The binder, a helical miniprotein of 94 residues, covered a broad face of bacterial adenosylcobinamide kinase. This surface had a largely hydrophobic centre formed by neighbouring helices, with loops and charged side chains around its rim. All structures and binding outcomes described here were computed from models of the complex, and none was measured.

Target sequence: MILITGGARSGKSTLAEKMALDIGEKVTYIATSLPIDEEMAMRISIHKSKRPENWGLLEAYRDFDFSKIDTEDTLLLDCVTIMVTNILYDEVKDWVSFDHINSVNINIAGIVENVVLVEFKTLIEKMRLRDGNCILVTNEIGLGLVPETFINRVFRDILGRVNQYLASEADEVHFCISGIDLKIKD

Starting binder: SDDEEEEERIERLLEESERTLREIEDLLEEIREEFEADDDEEKREIEDDIEELIEYMFKLIIYIYADDDVTADDVQDLLDKTEETKRRLRRRLQ

Structure prediction before any mutation:
Amino acid sequence: MILITGGARSGKSTLAEKMALDIGEKVTYIATSLPIDEEMAMRISIHKSKRPENWGLLEAYRDFDFSKIDTEDTLLLDCVTIMVTNILYDEVKDWVSFDHINSVNINIAGIVENVVLVEFKTLIEKMRLRDGNCILVTNEIGLGLVPETFINRVFRDILGRVNQYLASEADEVHFCISGIDLKIKD
Amino acid sequence: SDDEEEEERIERLLEESERTLREIEDLLEEIREEFEADDDEEKREIEDDIEELIEYMFKLIIYIYADDDVTADDVQDLLDKTEETKRRLRRRLQ
Repeated sequence: MILITGGARSGKSTLAEKMALDIGEKVTYIATSLPIDEEMAMRISIHKSKRPENWGLLEAYRDFDFSKIDTEDTLLLDCVTIMVTNILYDEVKDWVSFDHINSVNINIAGIVENVVLVEFKTLIEKMRLRDGNCILVTNEIGLGLVPETFINRVFRDILGRVNQYLASEADEVHFCISGIDLKIKD
Repeated sequence: SDDEEEEERIERLLEESERTLREIEDLLEEIREEFEADDDEEKREIEDDIEELIEYMFKLIIYIYADDDVTADDVQDLLDKTEETKRRLRRRLQ
């Protein structure tokens, strides 16, 4: 498993795509962004048009089903950050009920972190049953200012723990900075 | 150049996005502490606006951290929608 990290607009997705082409003959792209409205559907369609036409596509951020994907395919998951965000949204959307609005507090942050970590552990277990390589793209956000908002701190802390878990499981870790690949774990 | 102006605008809008996230949290906390709906229609209208704000909050997080292709117009559009929903929700709470 290869983990690619970097800042926003660092070129990490381009690096990941090149690496997938170099490693495998057949690639399945795992898009973790879902079309929740027409605007998001348009953005997903634009991203799709930029990928090679012969790549497979799986649109998911939970409950991954790899049964229709050849076990030798290279998987490219783009990205861990959006996957975390979508899982957080799933757990938070029940807070929209007037009866549940009081549950937005520090105690739920620990519960949501565990839910997210379990999702990533499950993903890694499924990926380990495959013969092909897996490339995961994530964001490094620990170099910026500390966010002032509670939800943004929870997001940052959870993403940080997810990234530490993924890096510990990865065979290689690459840091992408200004389009340059820096291998930081082999 | 136009690309440099676009990036500067995106950076300013992403900073505004962080302020907007704080304002949403403050508003949700105010509702949690202080507001009781008088009837089911008012309650549902407030819940709809809260749903929109939470959705916009997570879209803002994606734009700030994860979306490499976001444009300044994308961020501005989301901030405008967020502000409209915030104002509507504040009016309902009066």

The binder's second helix lay across the centre, setting F58, I61, I62 and Y65 against a patch that included target I82, T85, L88, I151 and F155. Its first helix ran past target T149 and F98, and the acidic loop after the second helix faced target R9, K12, R43 and H47. Each step was compared with the parent, the best design up to that point.

The first step combined R22K, E25R and I61M. In the first helix, R22 had formed a salt bridge with target E148, while E25 lay against target T149 and F150 and hydrogen-bonded to the backbone of F150 and I151. I61 touched target F155. Predicted affinity fell. M61 kept its contact and K22 shifted to T149, but R25 only grazed T149. Arginine cannot replace a carboxylate as an acceptor for backbone amides, a plausible cause, though the changes were not separated.

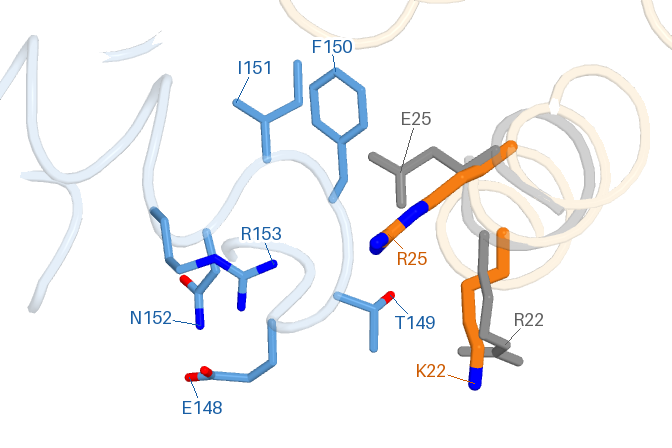
E25R and R22K near target E148 to R153, with old side chains in gray, new ones in orange and target residues in blue. Throughout, dashed lines are the polar contacts of just the one model drawn; the description keeps to bonds found in a majority of the models.

Next came R22Q, I50V and K59Q. Besides the R22 bridge, these affected the second helix, where I50 touched target V96 and K59 paired with target D37. The predicted effect was neutral. V50 still reached V96, Q22 rested on target T149, and Q59 brushed target I36 and M40. Neither salt bridge seemed essential.

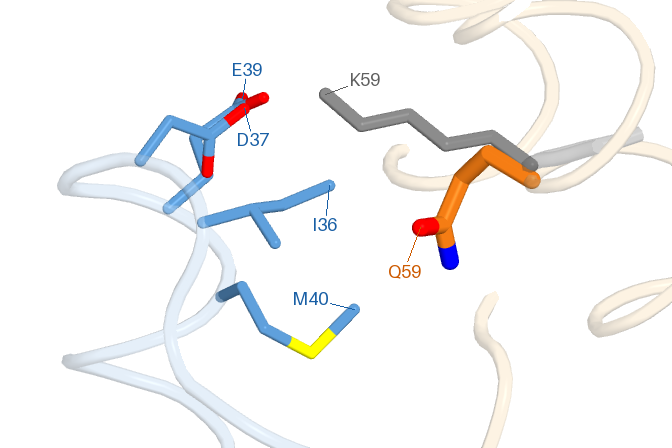
K59Q beside target I36, D37, E39 and M40.

E47K reversed a charge in the second helix, where the glutamate had touched target S97 and F98 and hydrogen-bonded to the F98 backbone. Predicted binding held steady. Lysine kept both neighbours without the hydrogen bond, suggesting that this bond contributed little.

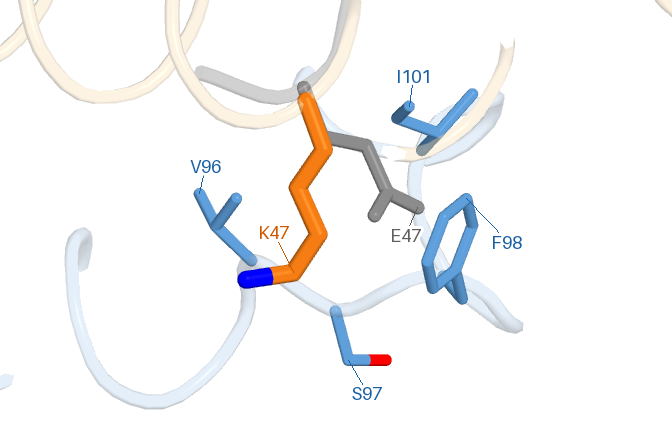
E47K with target V96, S97, F98 and I101.

The following step made L14T, K43R and E55Q. Binder L14 had skimmed target R9, K43 touched target F98 and paired with D99, and E55 lay against target I36, near the acidic D37. Together they were predicted to be neutral. T14 lost contact, the new arginine did what the lysine had done, and Q55 added target Y89. Removing the apparent repulsion brought no net benefit.

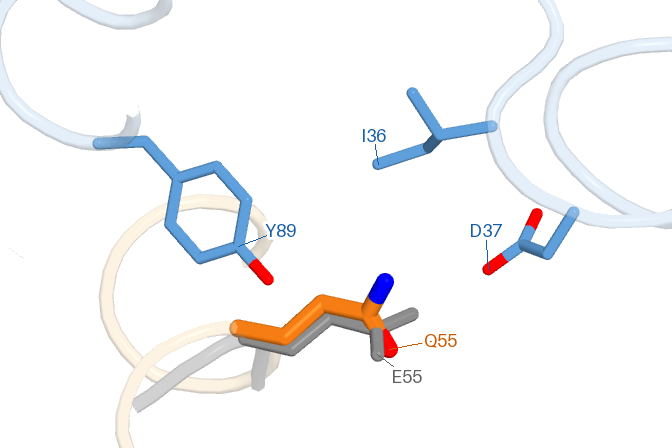
E55Q among target I36, D37 and Y89.

I50V was then tried alone, shortening the side chain that met target V96. Predicted affinity was essentially unchanged. Valine preserved the contact, so the extra carbon appeared dispensable.

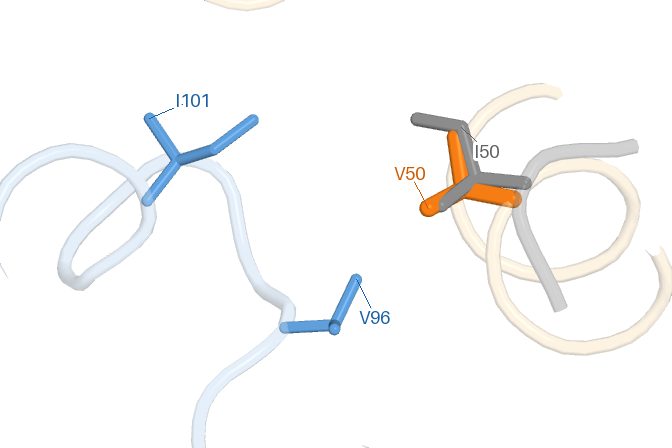
I50V next to target V96 and I101.

R22S, F35Y and D69S were made together. R22 had bridged to target E148, F35 rested against target F98, and the loop residue D69 hydrogen-bonded to target H47 and paired with K50. The variant was neither a better nor a poorer predicted binder. S22 and Y35 made only glancing contacts, while S69 kept the bond to H47. Exposed ion pairs compete with water, which may explain why losing these cost so little.

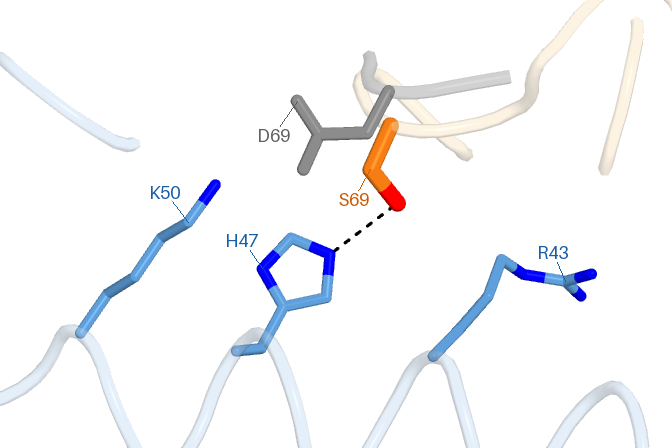
D69S near target R43, H47 and K50.

Another step brought E25P, R32A and E51D. E25 had bonded to the backbone of target F150 and I151, R32 touched target I101 and N102, and E51 just reached target V96. Predicted binding was weaker, and the starting design remained the parent. P25 left the interface, A32 retained only I101, and D51 stayed marginal. Proline can disrupt a helix, but the feature shared with the first step was the loss of E25's hydrogen bonds, making that the leading suspect.

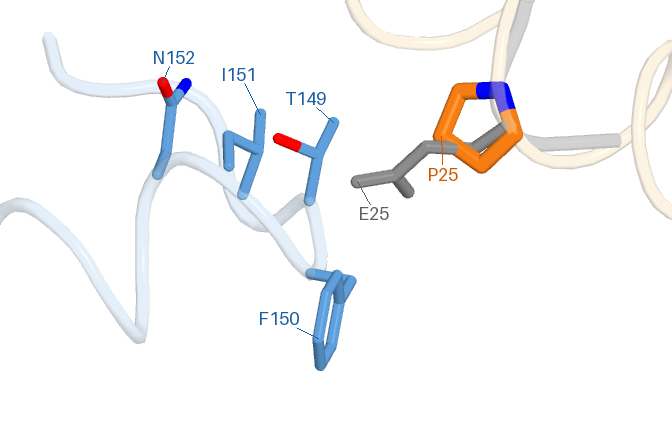
E25P opposite target T149, F150, I151 and N152.

I10Y, R32Y and F35Y put tyrosines along the first helix, replacing a faint contact with target R9, contacts with target I101 and N102, and one with target F98, respectively. No change in affinity was predicted. Y10 settled against R9, and Y32 met F98 and bonded to the backbone of target V96, while Y35 drew back from F98. The gains and losses may have cancelled.

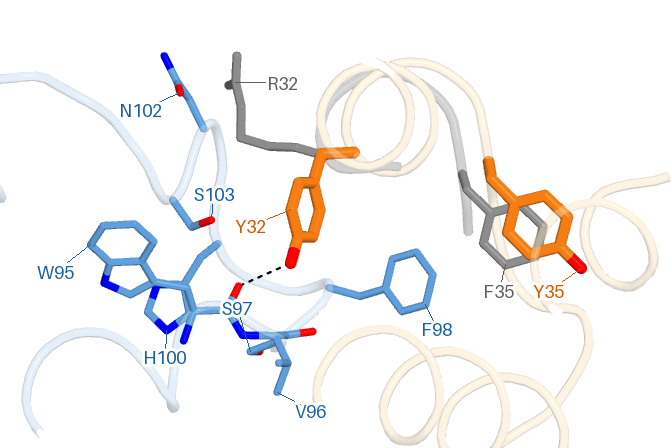
R32Y and F35Y by target W95, V96, S97, F98 and N102.

L14E replaced the leucine that skimmed target R9. It was predicted to be neutral. The glutamate did form a salt bridge with R9, but at this edge the attraction perhaps only repaid the cost of shedding water.

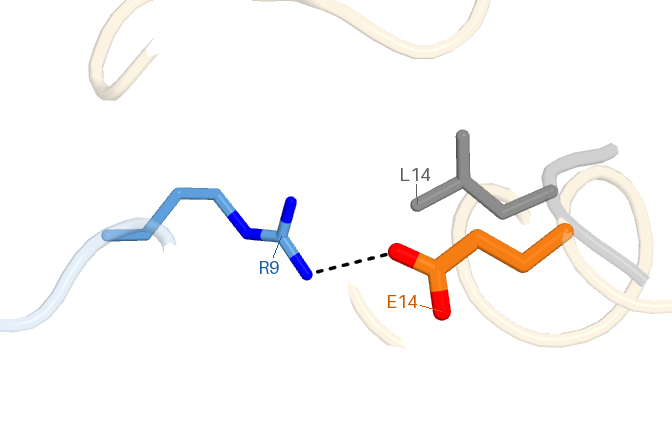
L14E facing target R9.

Then came I10R, F58M and D74E. I10 had grazed target R9, and F58 sat among target T85, L88, Y89, V92 and I151. In the third helix, D74 paired with target R43 near the acidic E39. Predicted affinity stayed level, so the parent was still the starting design. R10 lay against R9 despite their matching charges, M58 kept the pocket contacts except V92, and E74 held R43 clear of E39. The pocket apparently accepted a flexible hydrophobe in place of a ring.

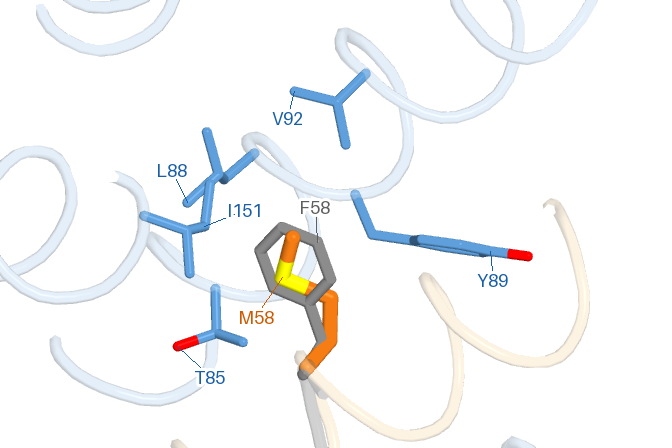
F58M among target T85, L88, Y89, V92 and I151.

F35M, I50V and D74E were combined next, at positions that had engaged target F98, V96 and R43, respectively. Predicted affinity rose, and this design became the parent. M35 and V50 kept their hydrophobic partners, while the longer E74 held R43 and added a hydrogen bond to target H47. Since I50V alone and D74E in other company had been neutral, either F35M or the combination may have been responsible.

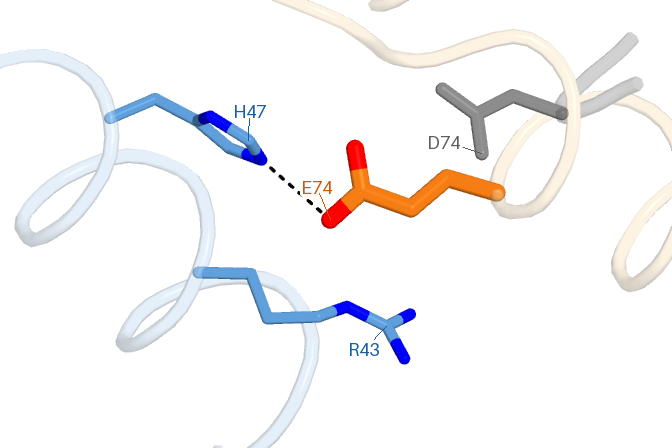
D74E with target R43 and H47.

On this background came R22N, I31F and I64E. R22 now touched target E148 and T149, I31 met target I101, and I64 lightly contacted target A8. The predicted effect was negative, and the changes were discarded. N22 kept only T149, F31 made poorer contact with I101, and E64 hovered near target A8 and N152. Other substitutions at 22 had been tolerated, so an ill-fitting ring or a poorly paired charge seemed likelier causes.

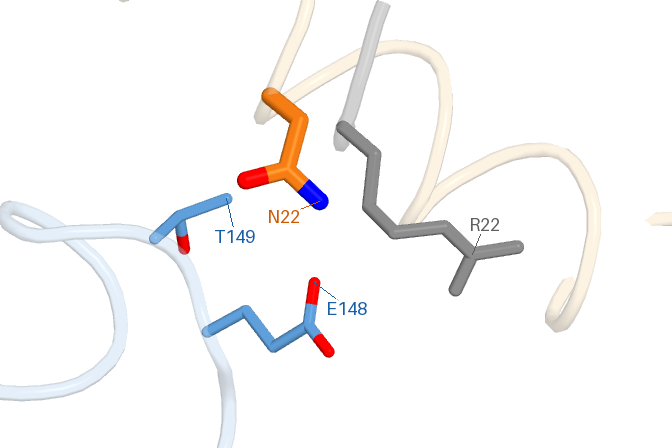
R22N beside target E148 and T149.

E74Q removed the charge from the residue that paired with target R43 and bonded to H47. Predicted binding was about the same, and the parent kept E74. Glutamine still lay against R43 but made neither polar interaction, arguing against those bonds as the source of the earlier gain.

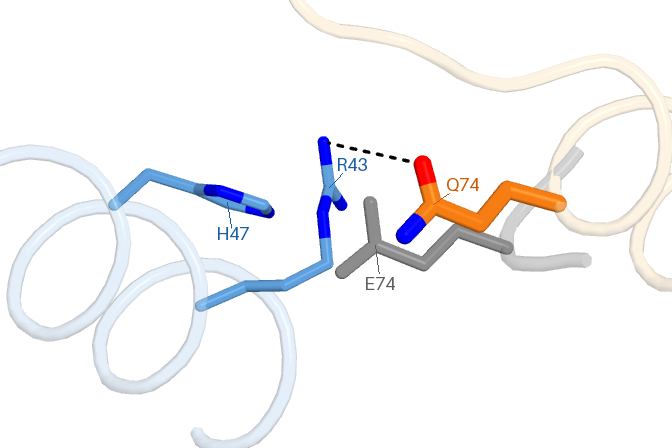
E74Q near target R43 and H47.

L21Q altered a first-helix leucine that, in this parent, only brushed target T149 and N152. The change was predicted to be beneficial and was carried forward. Glutamine lay against T149 and hydrogen-bonded to N152, so an amide probably suited this polar spot better than a hydrocarbon.

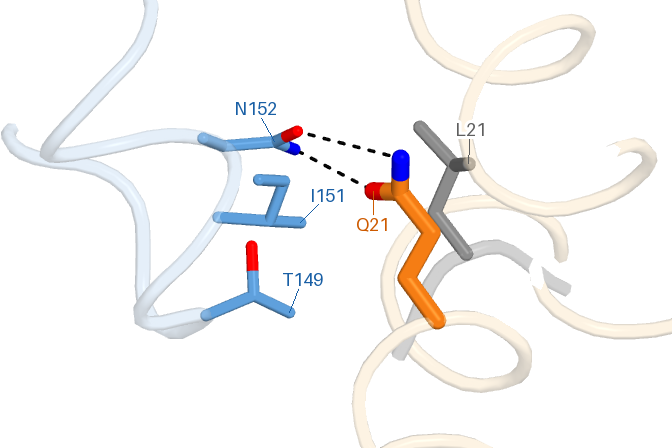
L21Q with target T149, I151 and N152.

K43I, A66M and D67E followed. Binder K43 had touched target F98, A66 nestled against target T81 and I82, and D67 contacted target M40 and paired with target R43. Predicted affinity fell sharply, and the parent stood. I43 kept F98, but M66 only grazed I82 and E67 lost its salt bridge, ending up near target A8. Binder Y65 also lost its backbone hydrogen bond to target N139, and F58 its contact with target T85. Larger side chains probably pried this end of the helix away, although no single change could be blamed.

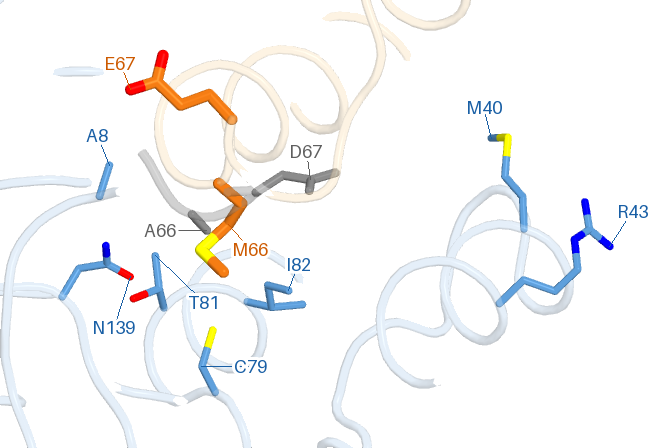
D67E and A66M amid target A8, M40, R43, T81, I82 and N139.

D38G, K59Q and R91E were then combined. D38, in a loop, and R91, in the third helix, had made no lasting contact, whereas K59 now touched target I36 and bonded to its backbone. The result was a better predicted binder and became the parent. G38 and E91 stayed off the target, and Q59 only brushed I36 and target M40. Elsewhere, binder L28 gained target W95 and F98, and R32 paired with target D99. A looser loop might have let the first helix settle, but the changed residues' own contacts did not explain the gain.

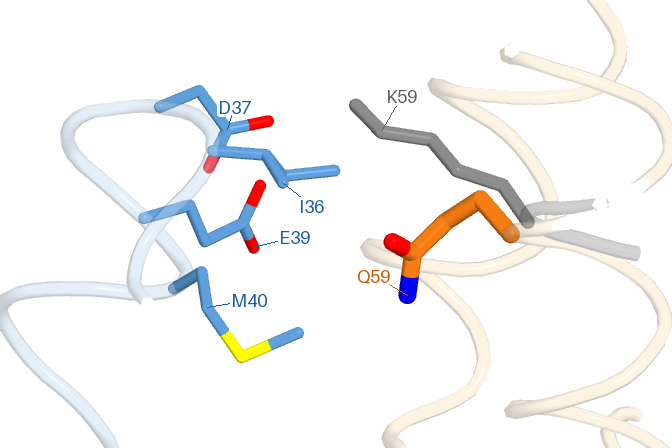
K59Q near target I36, D37, E39 and M40.

That design was the best overall, carrying L21Q, F35M, D38G, I50V, K59Q, D74E and R91E. Its interface was modelled with confidence, and its predicted binding was much stronger than at the start.

Final binder: SDDEEEEERIERLLEESERTQREIEDLLEEIREEMEAGDDEEKREIEDDVEELIEYMFQLIIYIYADDDVTADEVQDLLDKTEETKRRLRERLQ

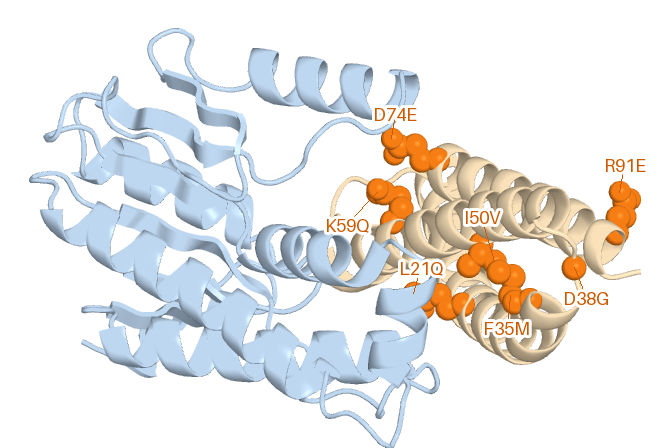
The final complex, with the target in pale blue, the binder in pale orange and the side chains that differ from the start as orange spheres.

The predictions favored a hydrophobic centre, with binder I54, M57, F58, I61, I62 and Y65 covering target I82, T85, L88, Y89, I151 and F155, and with L28 and V50 against target W95. Methionine was tolerated at 58, though several of these positions were never varied. Beside the centre, they favored polar groups with well-placed partners: glutamine at 21 for target N152, the clearest single gain, and glutamate at 25 for the backbone of target F150 and I151. On the evidence of combined changes, the things to avoid were replacing E25, enlarging A66 and D67 where they met target T81, I82 and R43, and pairing a ring at 31 with a charge at 64. Adding or removing salt bridges at rim positions such as 14, 69 and 74 made little predicted difference.